Biochemist: The site on this YdhG-like domain-containing protein sets aromatic strands beside loops rich in lysine and arginine, so a binder has to contend with both greasy rings and charged groups.

The target sequence is: MSELKTKKNDKDPMEFIASVENEKRKADSLVVMDLMEKITGEKGTMWGPSIVGYGSYHYKYASGREGDWMITGFSPRKQSLTLYIMPGFDRYEELMGKLGKYKTGKSCLYINKLEDVDIDVLEQLVSLSVKHMKKLT

The starting minibinder is: GPESPEEQLNNFMISIEFDDVMDELADVYKEKGINKIEEVYERLVEILKKDPRAGLEELLRIYRAAQ

A model of the two together, with the target as the first chain:
């Protein structure tokens, strides 16, 4: 049930984004790609069929579970543009109050379109989350 | 208290599976002419926020019923 089925692969993130049918979602995805590449200093890689991930950290848990995972990433979905903010949102309450229109899960930021959010606030959120994740690794 | 790093990773992975299944449900609803995908999505995200496993399980129930 909690098994990870999403794995890093060799598919080209640009080919994936080009295949996105929704033109607004595709355009917003290109902006997020540039933003995350700038923040992480790394090119995106595909994780599963639909996630563009950035950076990596190595984890080794007391359970013996060990591997590498993305530091941040995004996925153009049919219902949302989803950004993966690994630390969650509790430590970023002030930024979340200034961000604009969105929904959240535990580590998922769901946005309808980038014009619904303040892009500078979004960049700051992603930057802080990446900094936090790098300190944990 | 706060979730362990391993629990955080597990919840993140559940959320990825949720997104994958949600896209499949959207396709099924479109194919069958069912015009409630946004309402269903909104409700499921609220569940997912509070309890990732519960959100995924409810989505899977809806998806199976739509098959």
């Amino acid at each position: 049930m909690s098994e990870l089925k999403t794995k890093k692969n060799d598919k080209d993130p640009m080919e994936f984004i080009a295949s996105v049918e929704n033109e607004k979602r595709k355009a917003d995805s290109l902006v997020v790609m540039d933003l995350m590449e700038k923040i992480t200093g790394e090119k995106g890689t595909m994780w599963g069929p639909s996630i563009v991930g950035y950076g990596s950290y190595h984890y080794k848990y007391a359970s013996g579970r060990e591997g590498d995972w993305m530091i941040t990433g995004f996925s153009p979905r049919k219902q949302s543009l989803t950004l993966y903010i690994m630390p969650g949102f509790d430590r970023y309450e002030e930024l979340m109050g200034k961000l604009g229109k969105y929904k959240t899960g535990k580590s998922c930021l769901y946005i309808n379109k980038l014009e619904d959010v303040d892009i500078d606030v979004l960049e700051q959120l992603v930057s802080l989350s990446v900094k936090h994740m790098k300190k944990l690794t | 208290g706060p979730e362990s790093p391993e629990e955080q990773l597990n919840n993140f992975m559940i959320s990825i599976e949720f997104d994958d299944v949600m896209d499949e449900l959207a396709d099924v609803y479109k194919e069958k002419g069912i015009n409630k995908i946004e309402e269903v999505y909104e409700r499921l995200v609220e569940i997912l926020k509070k309890d990732p496993r519960a959100g995924l399980e409810e989505l899977l129930r809806i998806y199976r019923a739509a098959q």

Structural biologist: Every structure and binding outcome here is computed, with nothing measured. Each design is compared with the reference, the best binder so far, and mutations carry forward only when their design becomes the reference.

Biochemist: Binder D23 forms a salt bridge with target R77 and a hydrogen bond to the K78 backbone. Is the D23Y variant predicted to bind more strongly?

Structural biologist: No, it is predicted to bind far more weakly. No reliable placement emerges, so its contacts are unknown. Losing the carboxylate probably removes an anchor on this basic loop.

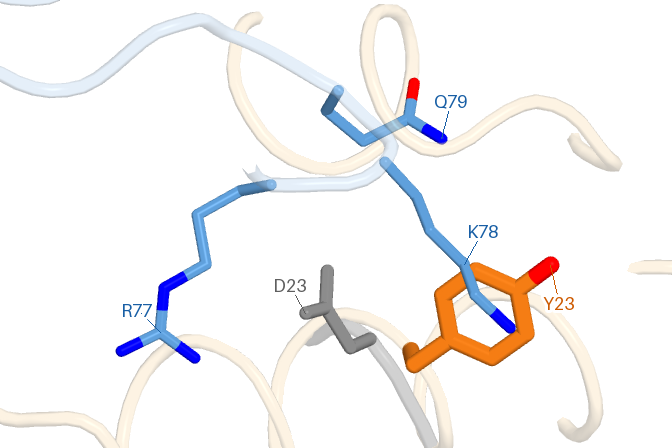
D23Y is overlaid on the reference pose beside target R77, K78 and Q79, with the old side chain gray, the new orange and target residues blue. In every panel, a dashed line is a polar contact in that particular model; some don't hold up in repeat predictions, and the text doesn't count them.

Biochemist: Binder L9, in helix 1, nestles against target Y59, Y61 and W69. Could L9P give a tighter hold?

Structural biologist: No, the predicted hold is looser. Proline keeps only Y61, and contacts with target S80, T104 and K106 disappear elsewhere. It likely covers the rings poorly and, lacking a backbone NH, strains the helix.

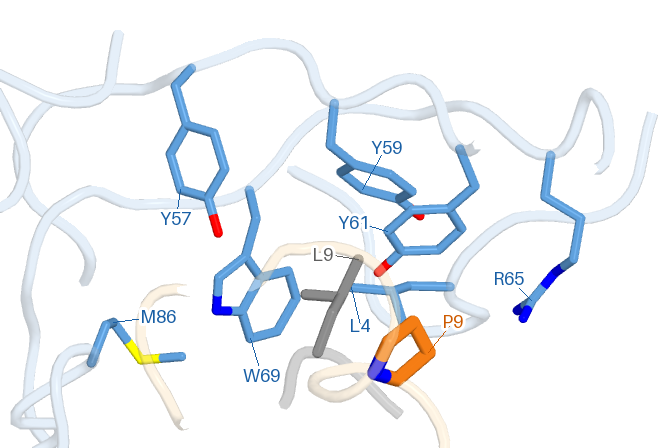
L9P is shown with target Y59, Y61 and W69.

Biochemist: Binder E6 touches target Y61 and hydrogen-bonds to S63. Would E6I make this a poorer binder?

Structural biologist: No, it is predicted to be about as good. Isoleucine keeps Y61 but loses S63, and binder E3 loses its salt bridge to target K106. New contacts, including a hydrogen bond from binder D19 to target Y110, may compensate.

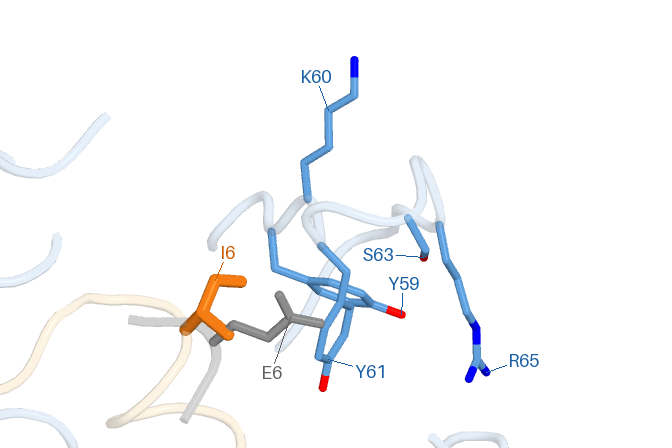
E6I is shown with target Y61, S63 and R65.

Biochemist: Back at binder L9, among the target's aromatic rings, does L9M enhance binding?

Structural biologist: Yes, it enhances predicted binding, and this design becomes the reference. Methionine retains target Y59, Y61 and W69. Binder E6 gains a salt bridge to target R65, while contacts with target S80 and T104 drop away. The flexible chain may fit the rings more comfortably.

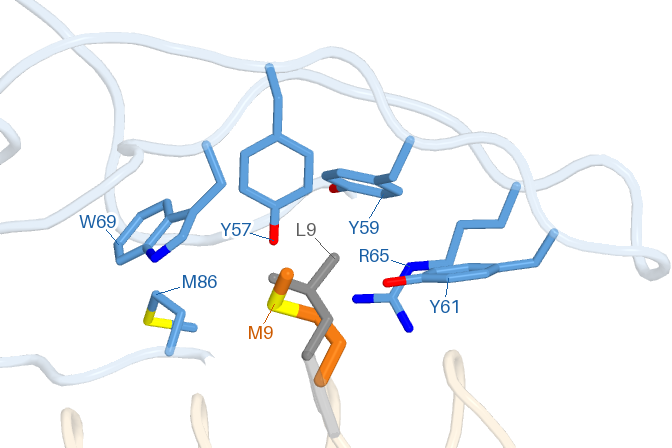
L9M is shown with target Y59, Y61, R65 and W69.

Biochemist: In helix 2, binder E42 pairs with target K103. Tell me plainly whether E42D helps or harms.

Structural biologist: Neither, really, in the prediction. Aspartate keeps the salt bridge, and binder Y41 regains a hydrogen bond to target S80. Either acid seems able to reach the lysine.

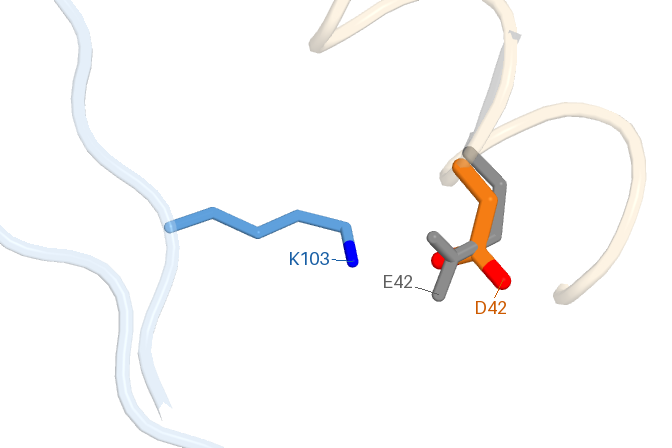
E42D is shown with target K103.

Biochemist: Binder D19, in helix 1, rests against target R77. What would happen to binding with D19E?

Structural biologist: It is expected to improve, and D19E joins L9M in the reference. Glutamate forms a salt bridge with target R77, hydrogen-bonds to T82 and Y84, and touches Y110. The extra methylene apparently brings the carboxylate within better reach of its partners.

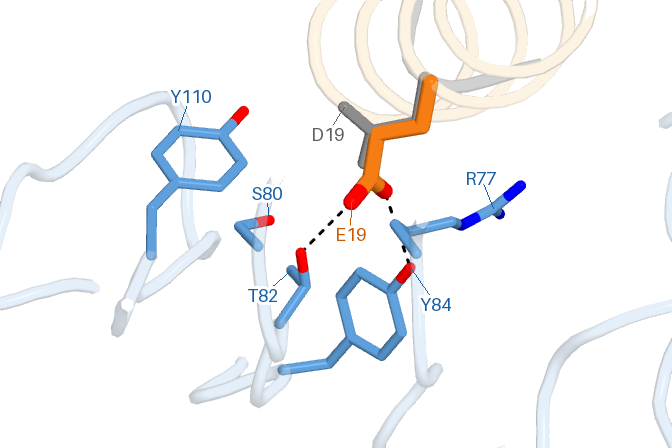
D19E is shown with target R77, T82, Y84 and Y110.

Biochemist: Binder M9 now contacts target L4, Y59, Y61 and W69. Is M9R predicted to bind more strongly?

Structural biologist: No, predicted binding is comparable, so methionine stays. Arginine still lies against the rings, hydrogen-bonds to Y59 and pairs with the target's E3. Repulsion from nearby target R65 may cancel those gains.

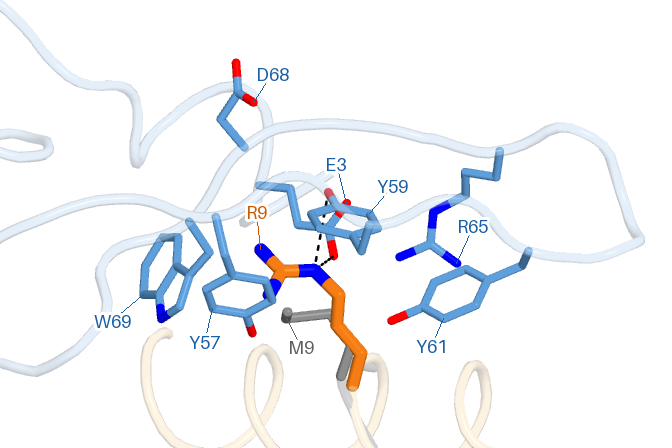
M9R is shown with target E3, Y59, Y61, R65 and W69.

Biochemist: Binder K49, in helix 2, only grazes target T104. Could K49Q tighten the hold?

Structural biologist: No, the modelled hold stays similar. Glutamine settles against T104 and hydrogen-bonds to its backbone, but that bond may merely replace one with water.

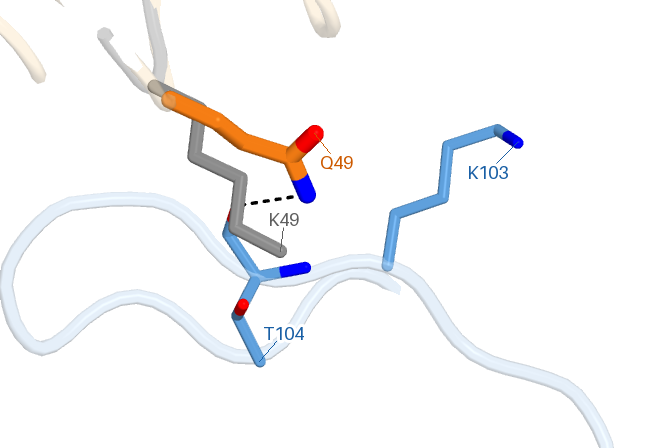
K49Q is shown with target K103 and T104.

Biochemist: Binder E19 engages target R77, T82, Y84 and Y110. Suppose E19K were present. Would the binder be poorer?

Structural biologist: Yes, far poorer by prediction, with no dependable bound arrangement. Reversing the charge plausibly turns attraction to R77 into repulsion and dismantles the hydrogen bonds.

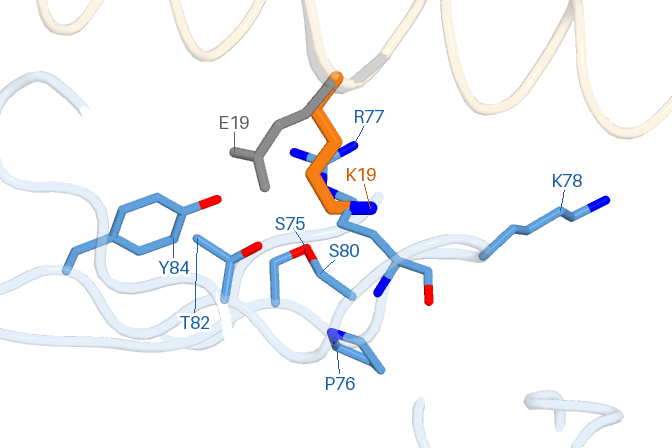
E19K is overlaid on the reference pose beside target R77, T82 and Y84.

Biochemist: Binder F12, in helix 1, lies against target W69, Y84, M86, S107 and C108. Does F12D enhance binding?

Structural biologist: No, computed binding is essentially unaltered. Aspartate gives up that packing for a hydrogen bond to S107, while binder I16 picks up target W69. The contacts don't fully explain why losing the ring costs so little.

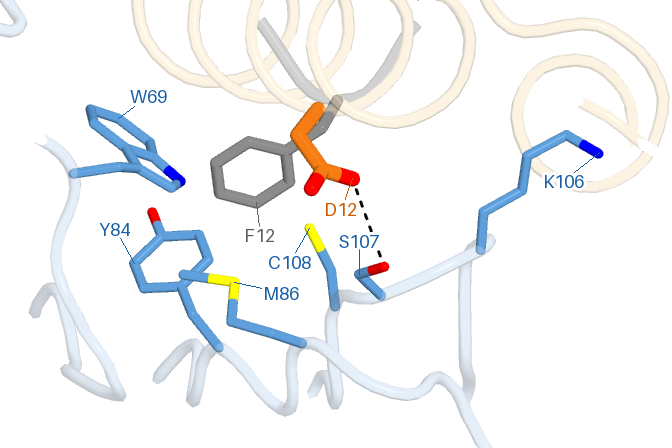
F12D is shown with target W69, Y84, M86 and S107.

Biochemist: Binder D23 still holds target R77 and the K78 backbone. Does D23L help or harm?

Structural biologist: It harms predicted binding greatly, leaving no trustworthy placement. Leucine is much nearer aspartate's size than tyrosine is, so their shared problem is probably the missing carboxylate more than bulk.

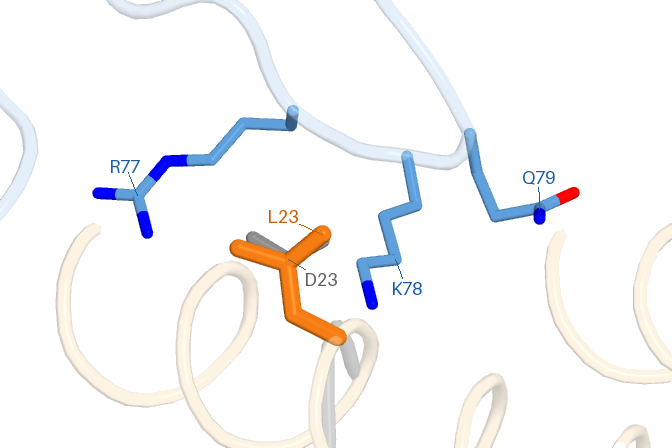
D23L is overlaid on the reference pose beside target R77, K78 and Q79.

Biochemist: Binder P5 leans on target Y61, and binder F12 on the patch around target W69. What would happen with P5A and F12W together?

Structural biologist: Binding is expected to weaken. Alanine scarcely reaches Y61, while tryptophan gains target M70 but loses S107 and C108. Binder E6 loses its salt bridge to target R65, and binder E19 its hydrogen bond to target T82. Lost packing or added bulk could be responsible, as neither mutation is isolated.

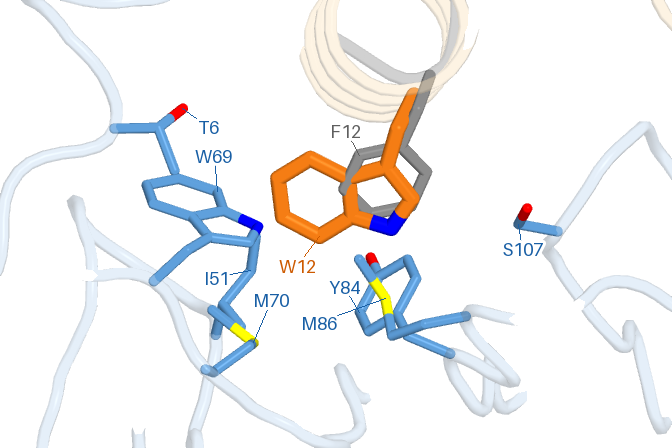
F12W is shown with target W69, M70, Y84 and M86.

Biochemist: Binder L48, in helix 2, just brushes target Y110. Is L48F predicted to bind more strongly?

Structural biologist: No, the prediction is weaker binding. Phenylalanine finds no consistent target partner. It might disturb the binder's own packing, but the contacts leave the cause open.

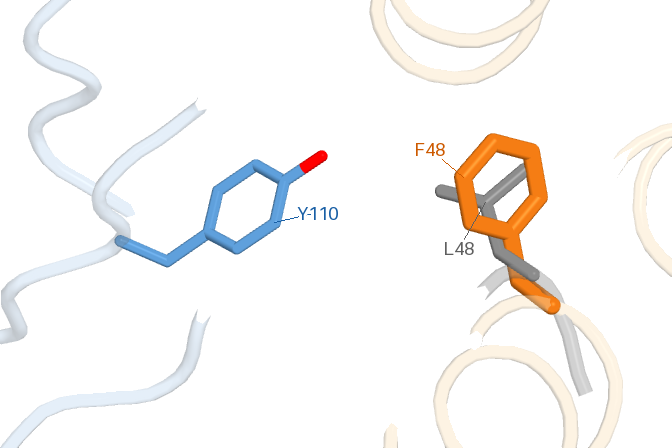
L48F is shown with target Y110.

Biochemist: Binder S15, in helix 1, makes glancing contact with target K106, C108 and Y110. Could S15I give a tighter hold?

Structural biologist: No, the computed hold loosens. Isoleucine rests against K106, but binder E19 loses target T82 and Y110. The branched side chain may nudge that glutamate, one helical turn away, out of place.

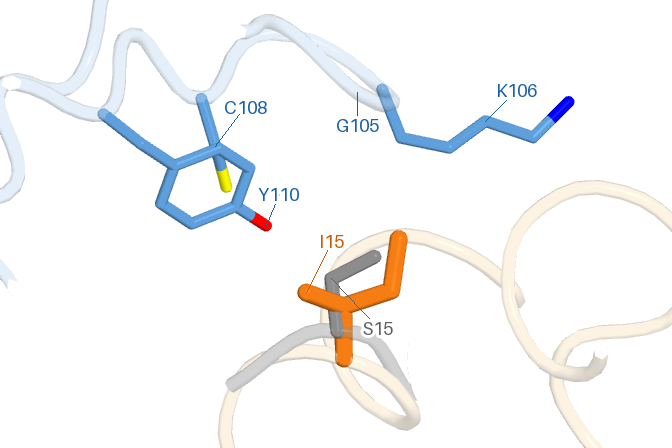
S15I is shown with target K106, C108 and Y110.

Biochemist: Binder E6 contacts target Y61, S63 and R65, and binder E19 has its network around target R77. Would E6D with E19Y make a poorer binder?

Structural biologist: Yes, a much poorer one is predicted. Aspartate preserves the contacts at position 6. Tyrosine touches R77 and Y110 without glutamate's salt bridge or hydrogen bonds. Binder D23 also loses its bridge to R77, and binder M22 and I37 leave target Q79. That points toward E19Y, though the pair cannot be separated.

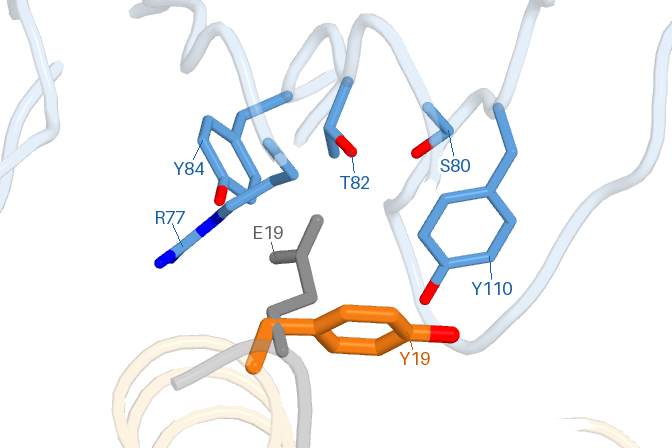
E19Y is shown with target R77, T82, Y84 and Y110.

Biochemist: Binder F12 spans target W69, Y84, M86, S107 and C108, while binder Y41, in helix 2, touches target Q79. Does F12L with Y41W enhance binding?

Structural biologist: Yes, predicted binding is enhanced, and both mutations enter the reference. Leucine keeps W69, Y84 and M86, and tryptophan reaches target S80 and Y110 as well as Q79. Binder E19 trades its hydrogen bond with target T82 for one with Y110, and binder I16 and K49 gain target W69 and T104, respectively. The broader indole may fill space while the smaller leucine lets helix 1 settle, but neither can be credited alone.

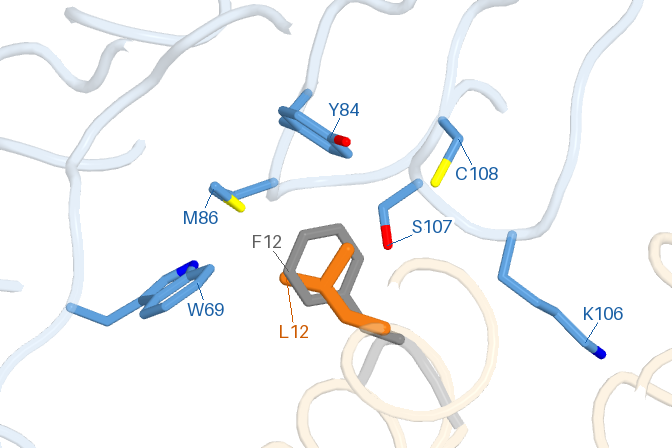
F12L is shown with target W69, Y84 and M86.

Biochemist: Which design ranks highest overall?

Structural biologist: The one carrying L9M, F12L, D19E and Y41W. It is predicted to bind far better than the starting design, with a confidently modelled interface.

Its sequence is: GPESPEEQMNNLMISIEFEDVMDELADVYKEKGINKIEEVWERLVEILKKDPRAGLEELLRIYRAAQ

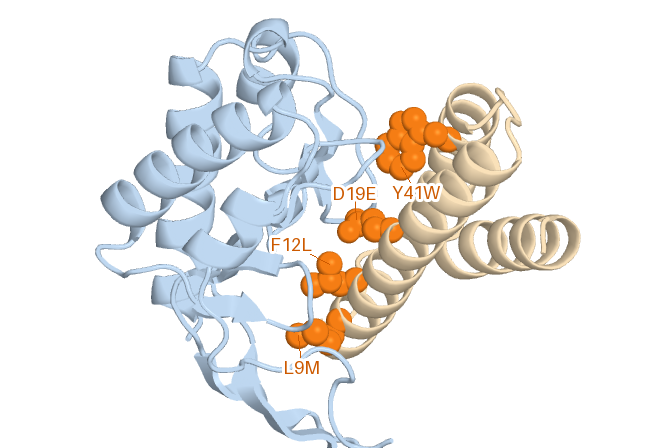
The whole final complex shows the target in pale blue and the binder in pale orange, with L9M, F12L, D19E and Y41W as orange spheres.

Biochemist: What does this target want from a binder?

Structural biologist: Above all, the predictions favor acids facing target R77 and K78: aspartate at binder position 23, and the longer glutamate at 19, which also hydrogen-bonds to target tyrosines. Against target Y59, Y61 and W69, they favor a long, flexible side chain at binder position 9, where methionine outranks leucine and arginine does comparably to methionine. Leucine at 12 and tryptophan at 41 are favored together.

Binder positions 6, 42 and 49 tolerate the single substitutions tried, and 12 even accepts aspartate, so a contact gained or lost need not change predicted binding. The predictions disfavor removing either key acid, proline at 9, the bulkier isoleucine at 15 or phenylalanine at 48, and alanine at 5 combined with tryptophan at 12.